The starting design is a 72-residue minibinder that lays two helices against a largely helical surface of YlxM, a UPF0122 protein from Bacillus subtilis.

Target sequence: MSLEKTTRMNYLFDFYQSLLTSKQKSYMSLYYLDDFSLGEIAEEYEVSRQAVYDNIKRTEAMLEQYEEKLLLLKKFQERKEMFNKLKELASGSKEEEEITALIEALEKLD

Starting binder: SAEAERQFNIGILRLLLALLQWIKEEGQAAGRVAKADGKLTPGLRRDIQAFLRRFARIKRAFSKILNRVKAS

Predicted complex (target, then binder):
């Protein structure tokens, strides 16, 4: 699995995990966040490796479907670029400190 | 000039306010999808309410700063 795919799944999980079942969250968290192998997860939950793999694959597809519908990751990336540009534009202005503080507040809300 | 800088800062603040509104609308859309899918748990509902309170505080701070810059 590529670093780019792993990074994307981590972002999608961050955004959409509240829309997953407890089982889906647990498997994704163990696999992507805690670096458990499929075998280790299967042993923990007393299921087959194939059952764990199938659940993770379905969950990945579900995360992509939520992203298709809501675009939270895409919009977050666009806003991050805009925030960086706005910080650059405000640099050196009389109001720089207040504008930067507001941008940081928005970033935390996001 | 001082006037040009003021107008530039007003422009930046208005763009940030639009971005703030965009973030709010996204949170509400995600909440609607969660509700439609039967995923709006009490925990998620509390998270959405906390988000809206933070949005309101940030919007008030924005409005005060924007109004001050417009009046200067």
């Amino acid at each position: 699995m590529s670093l780019e795919k792993t990074t994307r799944m981590n972002y999608l999980f961050d955004f959409y995990q509240s829309l997953l079942t407890s089982k889906q969250k647990s498997y994704m968290s163990l696999y992507y966040l805690d670096d458990f192998s499929l075998g280790e997860i299967a042993e923990e939950y007393e299921v087959s490796r194939q059952a764990v793999y199938d659940n993770i694959k379905r969950t990945e597809a579900m995360l992509e479907q939520y992203e298709e519908k809501l675009l939270l990751l895409k919009k977050f990336q666009e806003r991050k670029e805009m925030f960086n540009k706005l910080k650059e534009l405000a640099s050196g202005s009389k109001e720089e400190e207040e504008i930067t503080a507001l941008i940081e507040a928005l970033e935390k809300l996001d | 000039s001082a006037e040009a800088e003021r107008q530039f800062n007003i422009g930046i603040l208005r763009l940030l306010l639009a971005l703030l509104q965009w973030i709010k609308e996204e949170g509400q859309a995600a909440g609607r999808v969660a509700k439609a899918d039967g995923k709006l748990t009490p925990g998620l509902r509390r998270d959405i309410q906390a988000f809206l309170r933070r949005f309101a505080r940030i919007k008030r701070a924005f409005s005060k700063i924007l109004n001050r810059v417009k009046a200067s």

The middle of the interface is hydrophobic, with both binder helices meeting a strip of target side chains that includes Leu89, Leu102, Leu106 and Leu109. Salt bridges flank it, from binder Glu26 to target Arg79 and from binder Arg68 to target Glu95 and Glu98.

All structures and binding effects here are computed predictions, not experimental measurements. Each round makes substitutions in the reference, the best binder so far, and is judged against it. Substituted residues are always the binder's, and the partners they touch are the target's.

## Round 1

Problem: What happens on changing isoleucine 23 to methionine and arginine 68 to histidine? Ile23 touches target Arg79, Leu106, Leu109 and Asp110, while Arg68 pairs with Glu95 and Glu98.

Solution: Predicted binding is reduced, and the start remains the reference. The variant cannot be placed reliably, but a shorter, mostly neutral histidine would plausibly give up the salt bridges.

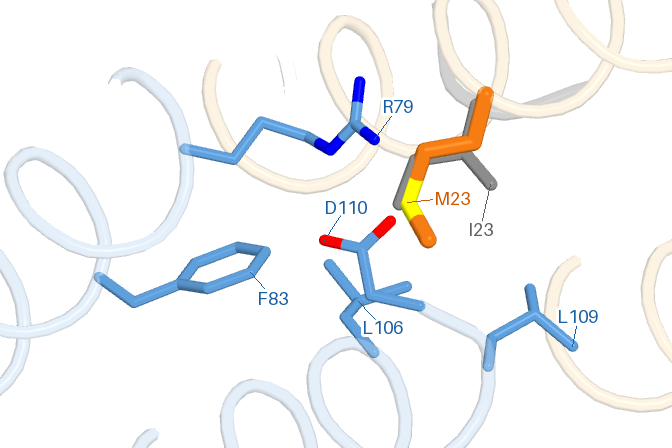
Isoleucine 23 to methionine near target Arg79 and Leu109, with the old side chain gray, the new one orange and target residues blue. These views use one predicted model apiece and draw its polar contacts as dashes; a bond that most other predictions lack is treated as absent in the text.

## Round 2

Problem: What follows from leucine 20 to alanine, phenylalanine 62 to isoleucine and isoleucine 65 to valine? Leu20 meets target Leu106, Phe62 meets Leu102 and Leu106, and Ile65 meets Glu98 and Leu102.

Solution: A predicted gain makes this the reference. The smaller residues keep their partners, except that Ile62 leaves Leu106. Less bulk may let the helices settle more comfortably, though no single substitution can take the credit.

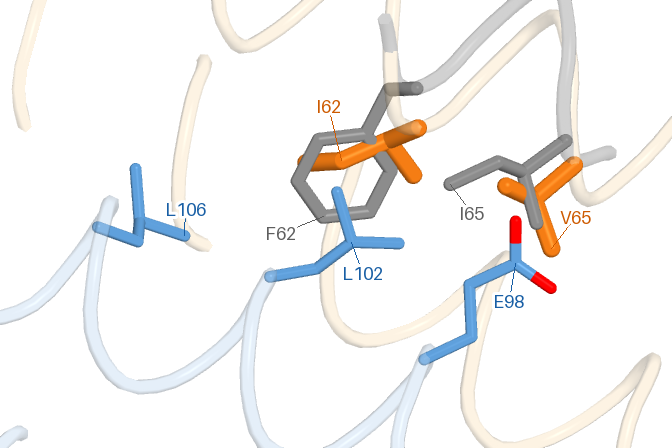
Isoleucine 65 to valine and phenylalanine 62 to isoleucine, with target Glu98, Leu102 and Leu106.

## Round 3

Problem: How do glutamate 5 to serine, isoleucine 12 to phenylalanine and isoleucine 58 to phenylalanine fare? Glu5 touches target Ser93 and hydrogen-bonds to the Lys94 backbone. Ile12 sits among Leu86, Leu89, Ala90 and Ile99, and Ile58 against Ala105, Leu106 and Leu109.

Solution: The predicted loss is large, and no dependable bound arrangement emerges. The rings may be too big for spaces that isoleucine already fills.

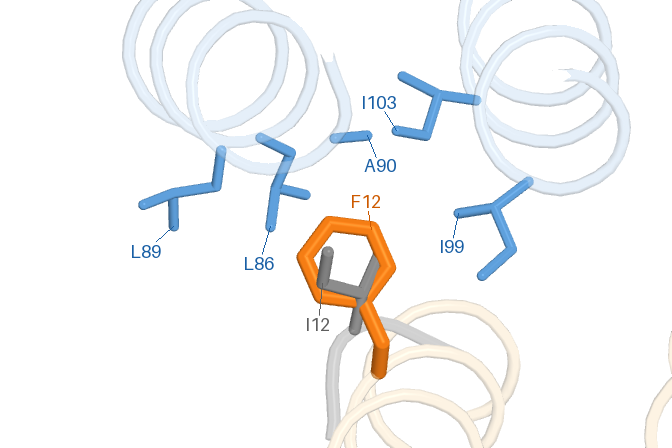
Isoleucine 12 to phenylalanine, with target Leu86, Leu89, Ala90 and Ile99.

## Round 4

Problem: What about tryptophan 22 to aspartate, alanine 29 to valine and phenylalanine 51 to valine? Trp22 covers target Lys75, Arg79 and Met82, Ala29 grazes Leu70, and Phe51 rests on Leu109.

Solution: The set is predicted to weaken binding. Asp22 and Val51 find no lasting partners, and Val29 still only brushes Leu70, so lost packing is a likely cause.

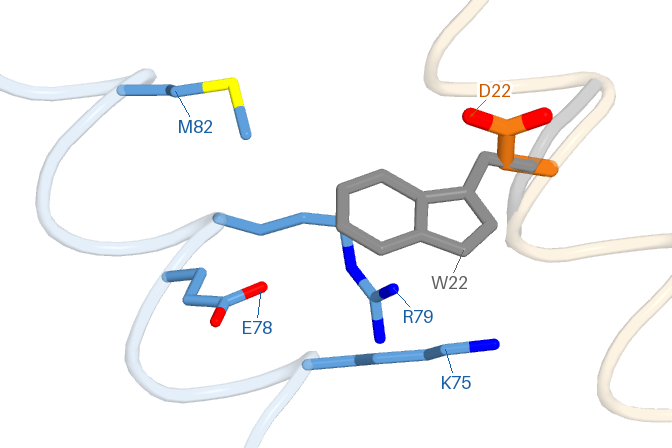
Tryptophan 22 to aspartate, with target Lys75, Arg79 and Met82.

## Round 5

Problem: What comes of glutamate 5 to valine and isoleucine 23 to arginine? Glu5 holds the target's Lys94 backbone, and Ile23 lies where Leu106 and Leu109 meet Arg79 and Asp110.

Solution: Predicted binding is essentially unchanged, and the reference stays. Val5 loses contact, while Arg23 leaves the leucines and forms a salt bridge with Asp110. That attraction may offset the lost contacts and repulsion from target Arg79.

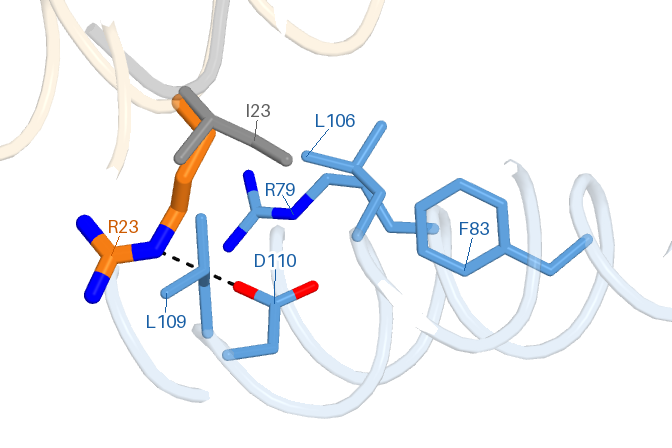
Isoleucine 23 to arginine, with target Arg79, Leu109 and Asp110.

## Round 6

Problem: How does the binder respond to isoleucine 23 to aspartate with arginine 68 to histidine? Ile23 borders target Leu106, Leu109, Arg79 and Asp110, and Arg68 bridges to Glu95 and Glu98.

Solution: Predicted binding is sharply reduced, leaving the binder's position uncertain. Beyond the probable loss of salt bridges, aspartate would put a negative charge beside the target's leucines and Asp110.

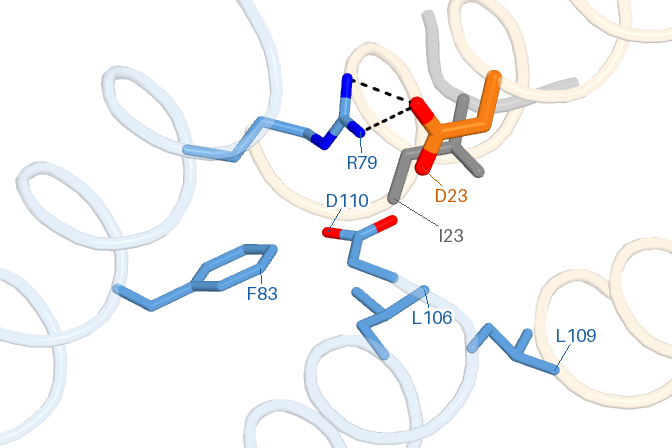
Isoleucine 23 to aspartate, with target Leu106, Leu109 and Asp110.

## Round 7

Problem: What results from glutamate 5 to tyrosine, alanine 20 to tryptophan and valine 33 to methionine? Glu5 contacts target Ser93 and Lys94, Ala20 faces Leu106, and Val33 touches Tyr66 and Leu70.

Solution: This is probably a predicted loss. Tyr5 switches to Glu96, Trp20 stays on Leu106 and Met33 adds Lys69. Binder Ile12, however, loses Leu86 and Ile99, so the added bulk may disturb packing elsewhere.

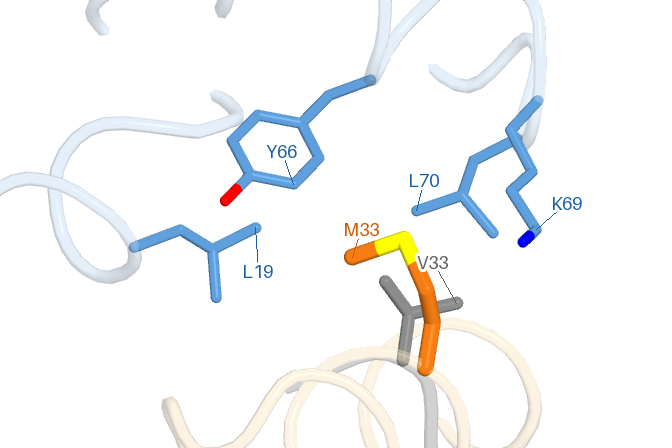
Valine 33 to methionine, with target Tyr66, Lys69 and Leu70.

## Round 8

Problem: Where do asparagine 9 to lysine and valine 65 to tyrosine lead? Asn9 lies against target Glu95 and Ile99, and Val65 against Glu98 and Leu102.

Solution: They are predicted to weaken binding greatly. There is no trustworthy complex to inspect, but tyrosine may crowd a site that accommodates valine, outweighing any attraction between lysine and the target's glutamates.

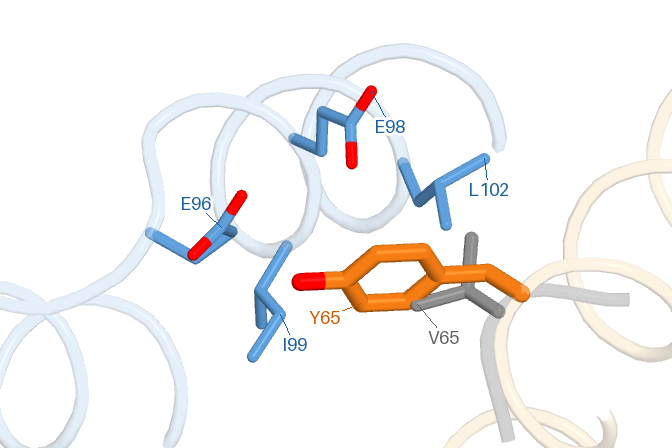
Valine 65 to tyrosine, with target Glu98, Ile99 and Leu102.

## Round 9

Problem: What is the effect of alanine 29 to leucine and alanine 30 to valine? Both alanines skim target Leu70, and Ala30 also brushes Leu72.

Solution: A large predicted loss follows, with the binding geometry unresolved. Contacts offer no explanation, although these particular shapes may fit poorly beside target Leu70.

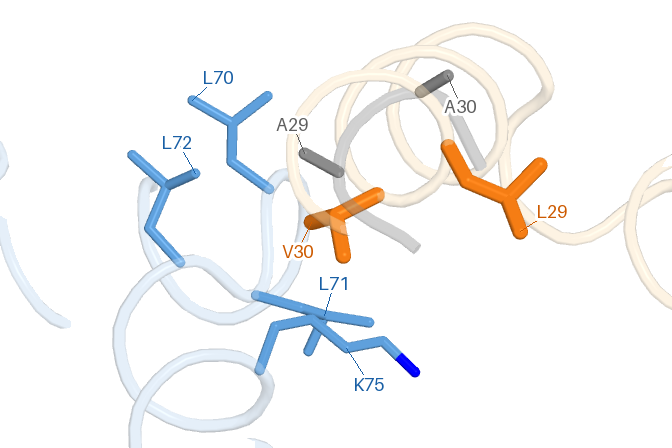
Alanine 30 to valine and alanine 29 to leucine near target Leu70 and Leu72, with the old binder laid onto the new pose.

## Round 10

Problem: How about leucine 19 to tryptophan, phenylalanine 51 to tyrosine and isoleucine 62 to tyrosine? Binder Leu19 contacts target Met82 and Phe83, Phe51 contacts Leu109, and Ile62 contacts Leu102.

Solution: Predicted binding is much reduced, and the binder finds no convincing seat. Each substitution adds bulk and a polar group to the hydrophobic middle, which may have room for neither.

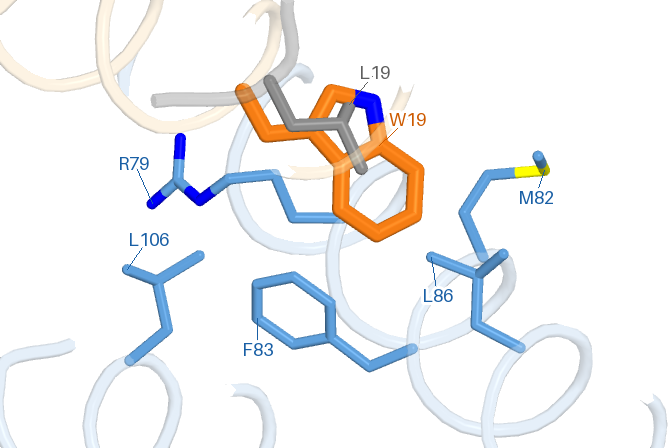
Binder leucine 19 to tryptophan, with target Met82, Phe83 and Leu86.

## Round 11

Problem: What do asparagine 9 to histidine and glutamate 26 to tryptophan do? Asn9 touches target Glu95 and Ile99. Glu26 lies along Leu72 and Lys75 and pairs with Arg79, close to the like-charged Asp110.

Solution: The pair brings a large predicted loss and an ill-defined complex. Replacing the acid that complements target Arg79 with a bulky ring is a plausible contributor.

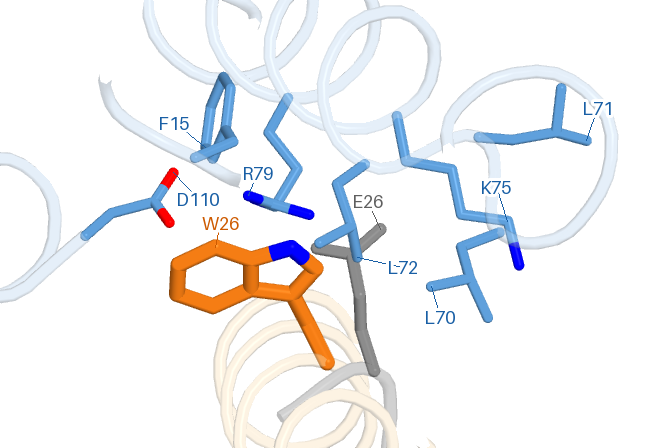
Glutamate 26 to tryptophan, with target Leu72, Lys75 and Arg79.

## Round 12

Problem: What happens with glutamate 5 to asparagine and isoleucine 58 to lysine? Glu5 bonds to the target's Lys94 backbone, and Ile58 nestles among Ala105, Leu106 and Leu109.

Solution: These substitutions are predicted to weaken binding severely. The new contacts are uncertain, but burying lysine's charge in a nonpolar patch would probably be costly.

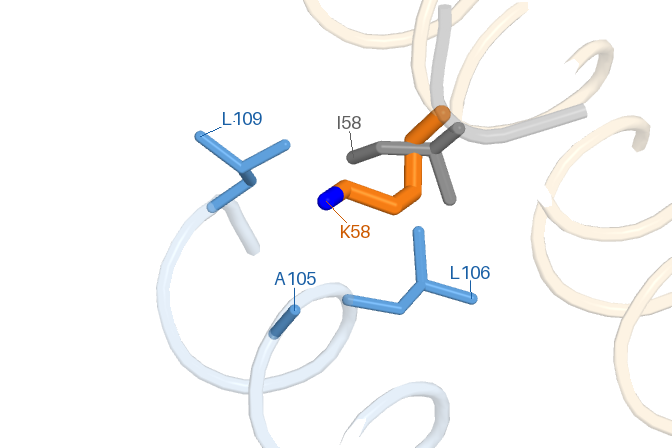
Isoleucine 58 to lysine, with target Ala105, Leu106 and Leu109.

## Round 13

Problem: How do alanine 20 to valine, valine 33 to methionine and arginine 68 to tyrosine combine? Ala20 touches target Leu106, Val33 touches Tyr66 and Leu70, and Arg68 pairs with Glu95 and Glu98.

Solution: The result is a large predicted loss, without a reliable placement. Every variant lacking Arg68 has fared worse, suggesting that its charge matters, though it has never been changed alone.

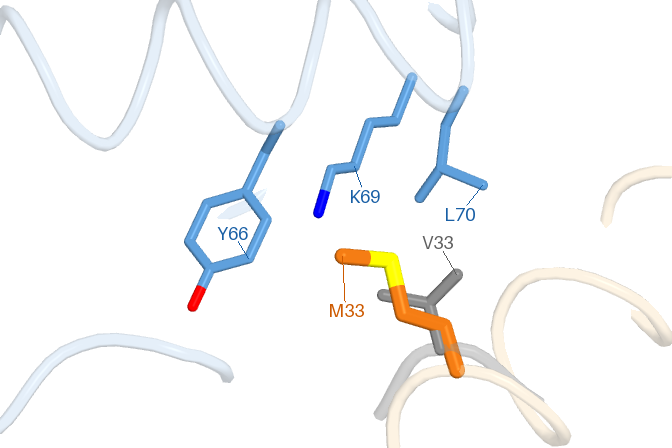
Valine 33 to methionine beside target Tyr66, Lys69 and Leu70.

## Round 14

Problem: What follows from glutamate 5 to serine and tryptophan 22 to tyrosine? Glu5 meets target Ser93 and Lys94, while Trp22 spans Lys75, Arg79 and Met82.

Solution: Predicted binding is greatly reduced. Ser5 lets go of the target, Tyr22 misses Met82, and binder Ile12 loses Leu86 and Leu89. The first helix may be loosened, though the contacts only partly explain so large a drop.

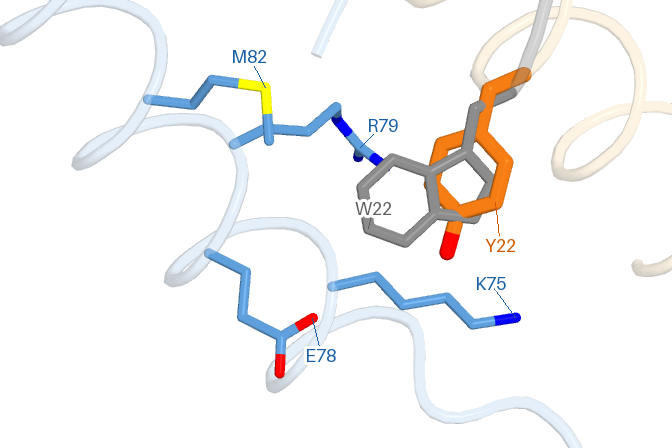
Tryptophan 22 to tyrosine, with target Lys75, Arg79 and Met82.

## Round 15

Problem: What comes of alanine 30 to phenylalanine and isoleucine 58 to valine? Ala30 scarcely reaches target Leu70 and Leu72, and Ile58 sits on Ala105, Leu106 and Leu109.

Solution: The predicted gain is large, and this becomes the reference. Phe30 reaches target Tyr16, Leu19 and Leu72, while Val58 keeps the same partners. The ring plausibly fills a vacant hydrophobic site, although the two effects are not separated.

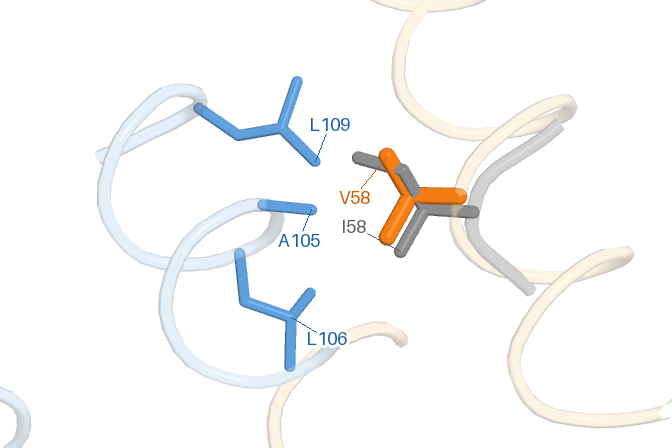
Isoleucine 58 to valine, with target Ala105, Leu106 and Leu109.

## Round 16

Problem: How do glutamate 5 to valine and isoleucine 23 to arginine fare on this reference? Glu5 still contacts target Ser93 and Lys94, and Ile23 now touches Arg79 and Asp110.

Solution: This time predicted binding is reduced. Val5 only grazes Ser93. Arg23 bonds to the Asp110 backbone without the earlier salt bridge, perhaps leaving repulsion from Arg79 uncompensated, and binder Trp22 loses Lys75 and Arg79.

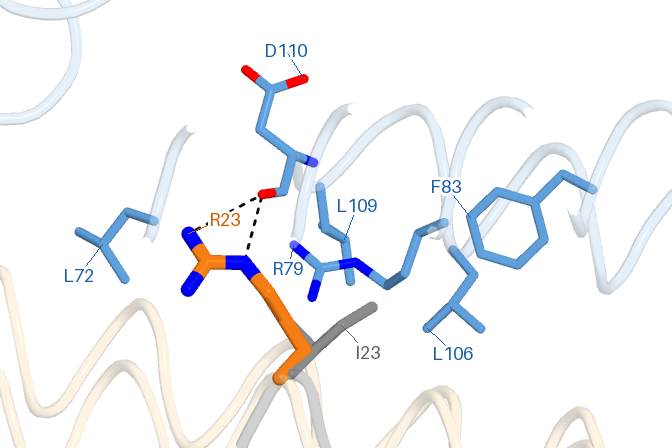
Isoleucine 23 to arginine, with target Leu72, Arg79 and Asp110.

## Round 17

Problem: What about tryptophan 22 to glutamate, phenylalanine 30 to asparagine and lysine 39 to leucine? Trp22 covers target Lys75, Arg79 and Met82, and Phe30 meets Tyr16, Leu19 and Leu72. Lys39, in the binder's loop, also touches target Leu19.

Solution: Predicted binding is about level, so the reference holds. Glu22 forms a salt bridge with Arg79. Asn30 hydrogen-bonds to Ser18 and the Phe15 backbone and still touches target Leu19, which Leu39 merely skims. Polar contacts may compensate for lost aromatic packing.

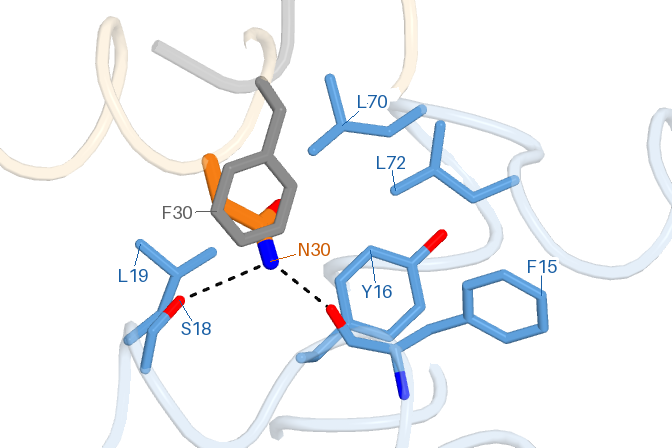
Phenylalanine 30 to asparagine, with target Phe15, Tyr16, Ser18 and Leu19.

## Round 18

Problem: Where do tryptophan 22 to glutamate, glutamate 26 to aspartate and aspartate 37 to glutamate lead? Trp22 and Glu26 both engage target Lys75 and Arg79, and Asp37 hydrogen-bonds to Tyr66.

Solution: There is little predicted change, and nothing is carried forward. Salt bridges join Glu22 to Arg79, Asp26 to Lys75 and Arg79, and Glu37 to Lys69. Water competes for such charges, so they may only repay the lost tryptophan packing.

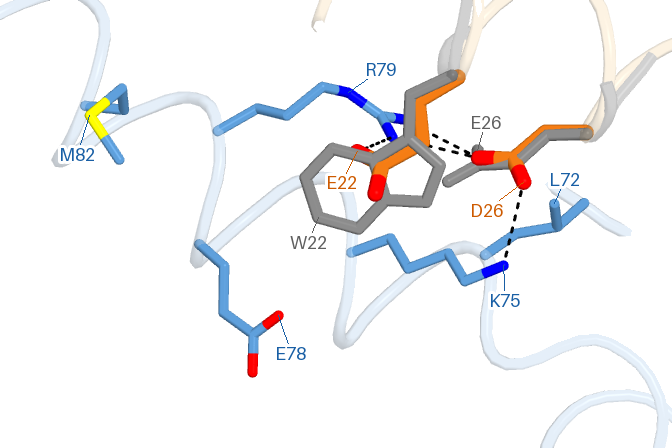
Glutamate 26 to aspartate and tryptophan 22 to glutamate, with target Lys75 and Arg79.

## Round 19

Problem: What results from phenylalanine 8 to arginine and phenylalanine 55 to valine? Phe8 leans on target Leu89, and Phe55 on Leu109.

Solution: Together they are predicted to strengthen binding, giving a new reference. Arg8 hydrogen-bonds to the Leu89 backbone, Val55 retains Leu109, and binder Leu15 picks up Leu86. The new bond, an easier fit or both may be responsible.

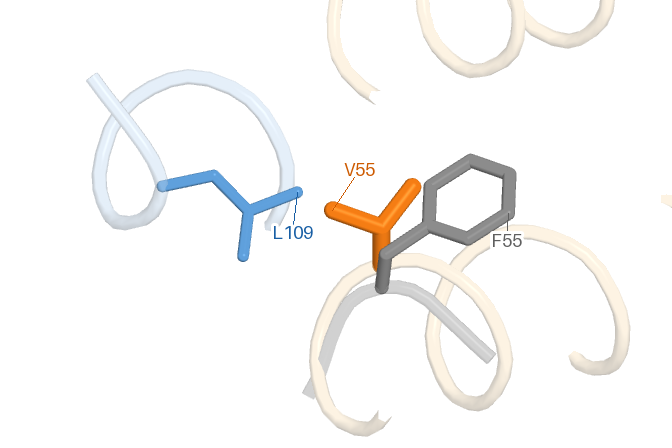
Phenylalanine 55 to valine, with target Leu109.

## What the target wants

The best design overall comes from round 19 and also carries the substitutions of rounds 2 and 15. It shows a large predicted gain over the start, with a confidently modelled interface.

Final binder: SAEAERQRNIGILRLLLALAQWIKEEGQAFGRVAKADGKLTPGLRRDIQAFLRRVARVKRAISKVLNRVKAS

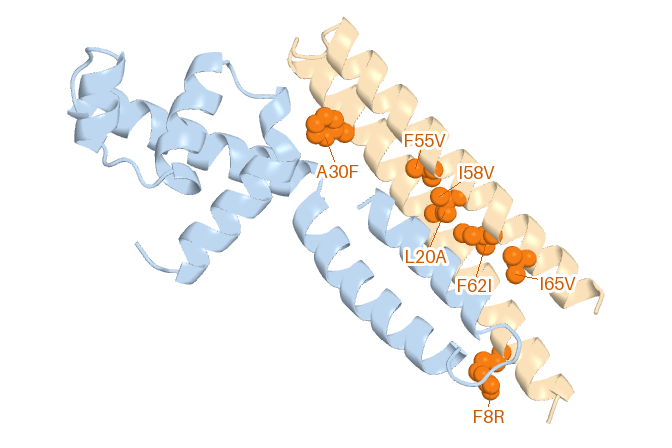
The final complex, with the target pale blue, the binder pale orange and side chains that differ from the start as orange spheres.

Because substitutions came in groups, preferences at single positions are inferences. Along the target's hydrophobic strip, the predictions favor modest aliphatic side chains on the binder: Ile12, Leu19, Ala20, Ile23, Val55, Val58, Ile62 and Val65. Rings suit selected places, with Phe51 on target Leu109 and Phe30 against target Tyr16, Leu19 and Leu72, although a hydrogen-bonding asparagine at 30 is tolerated in one combination.

Around that core, the predictions favor an acid at binder position 26 facing target Arg79, arginine at 68 facing target Glu95 and Glu98, and hydrogen bonds to the target backbone from Glu5 and Arg8. Extra salt bridges bring no clear predicted gain. The combinations they disfavor put aromatic bulk at binder positions 12, 19, 26, 58 or 65, lysine at 58 or aspartate at 23, or take away the positive charge at 68.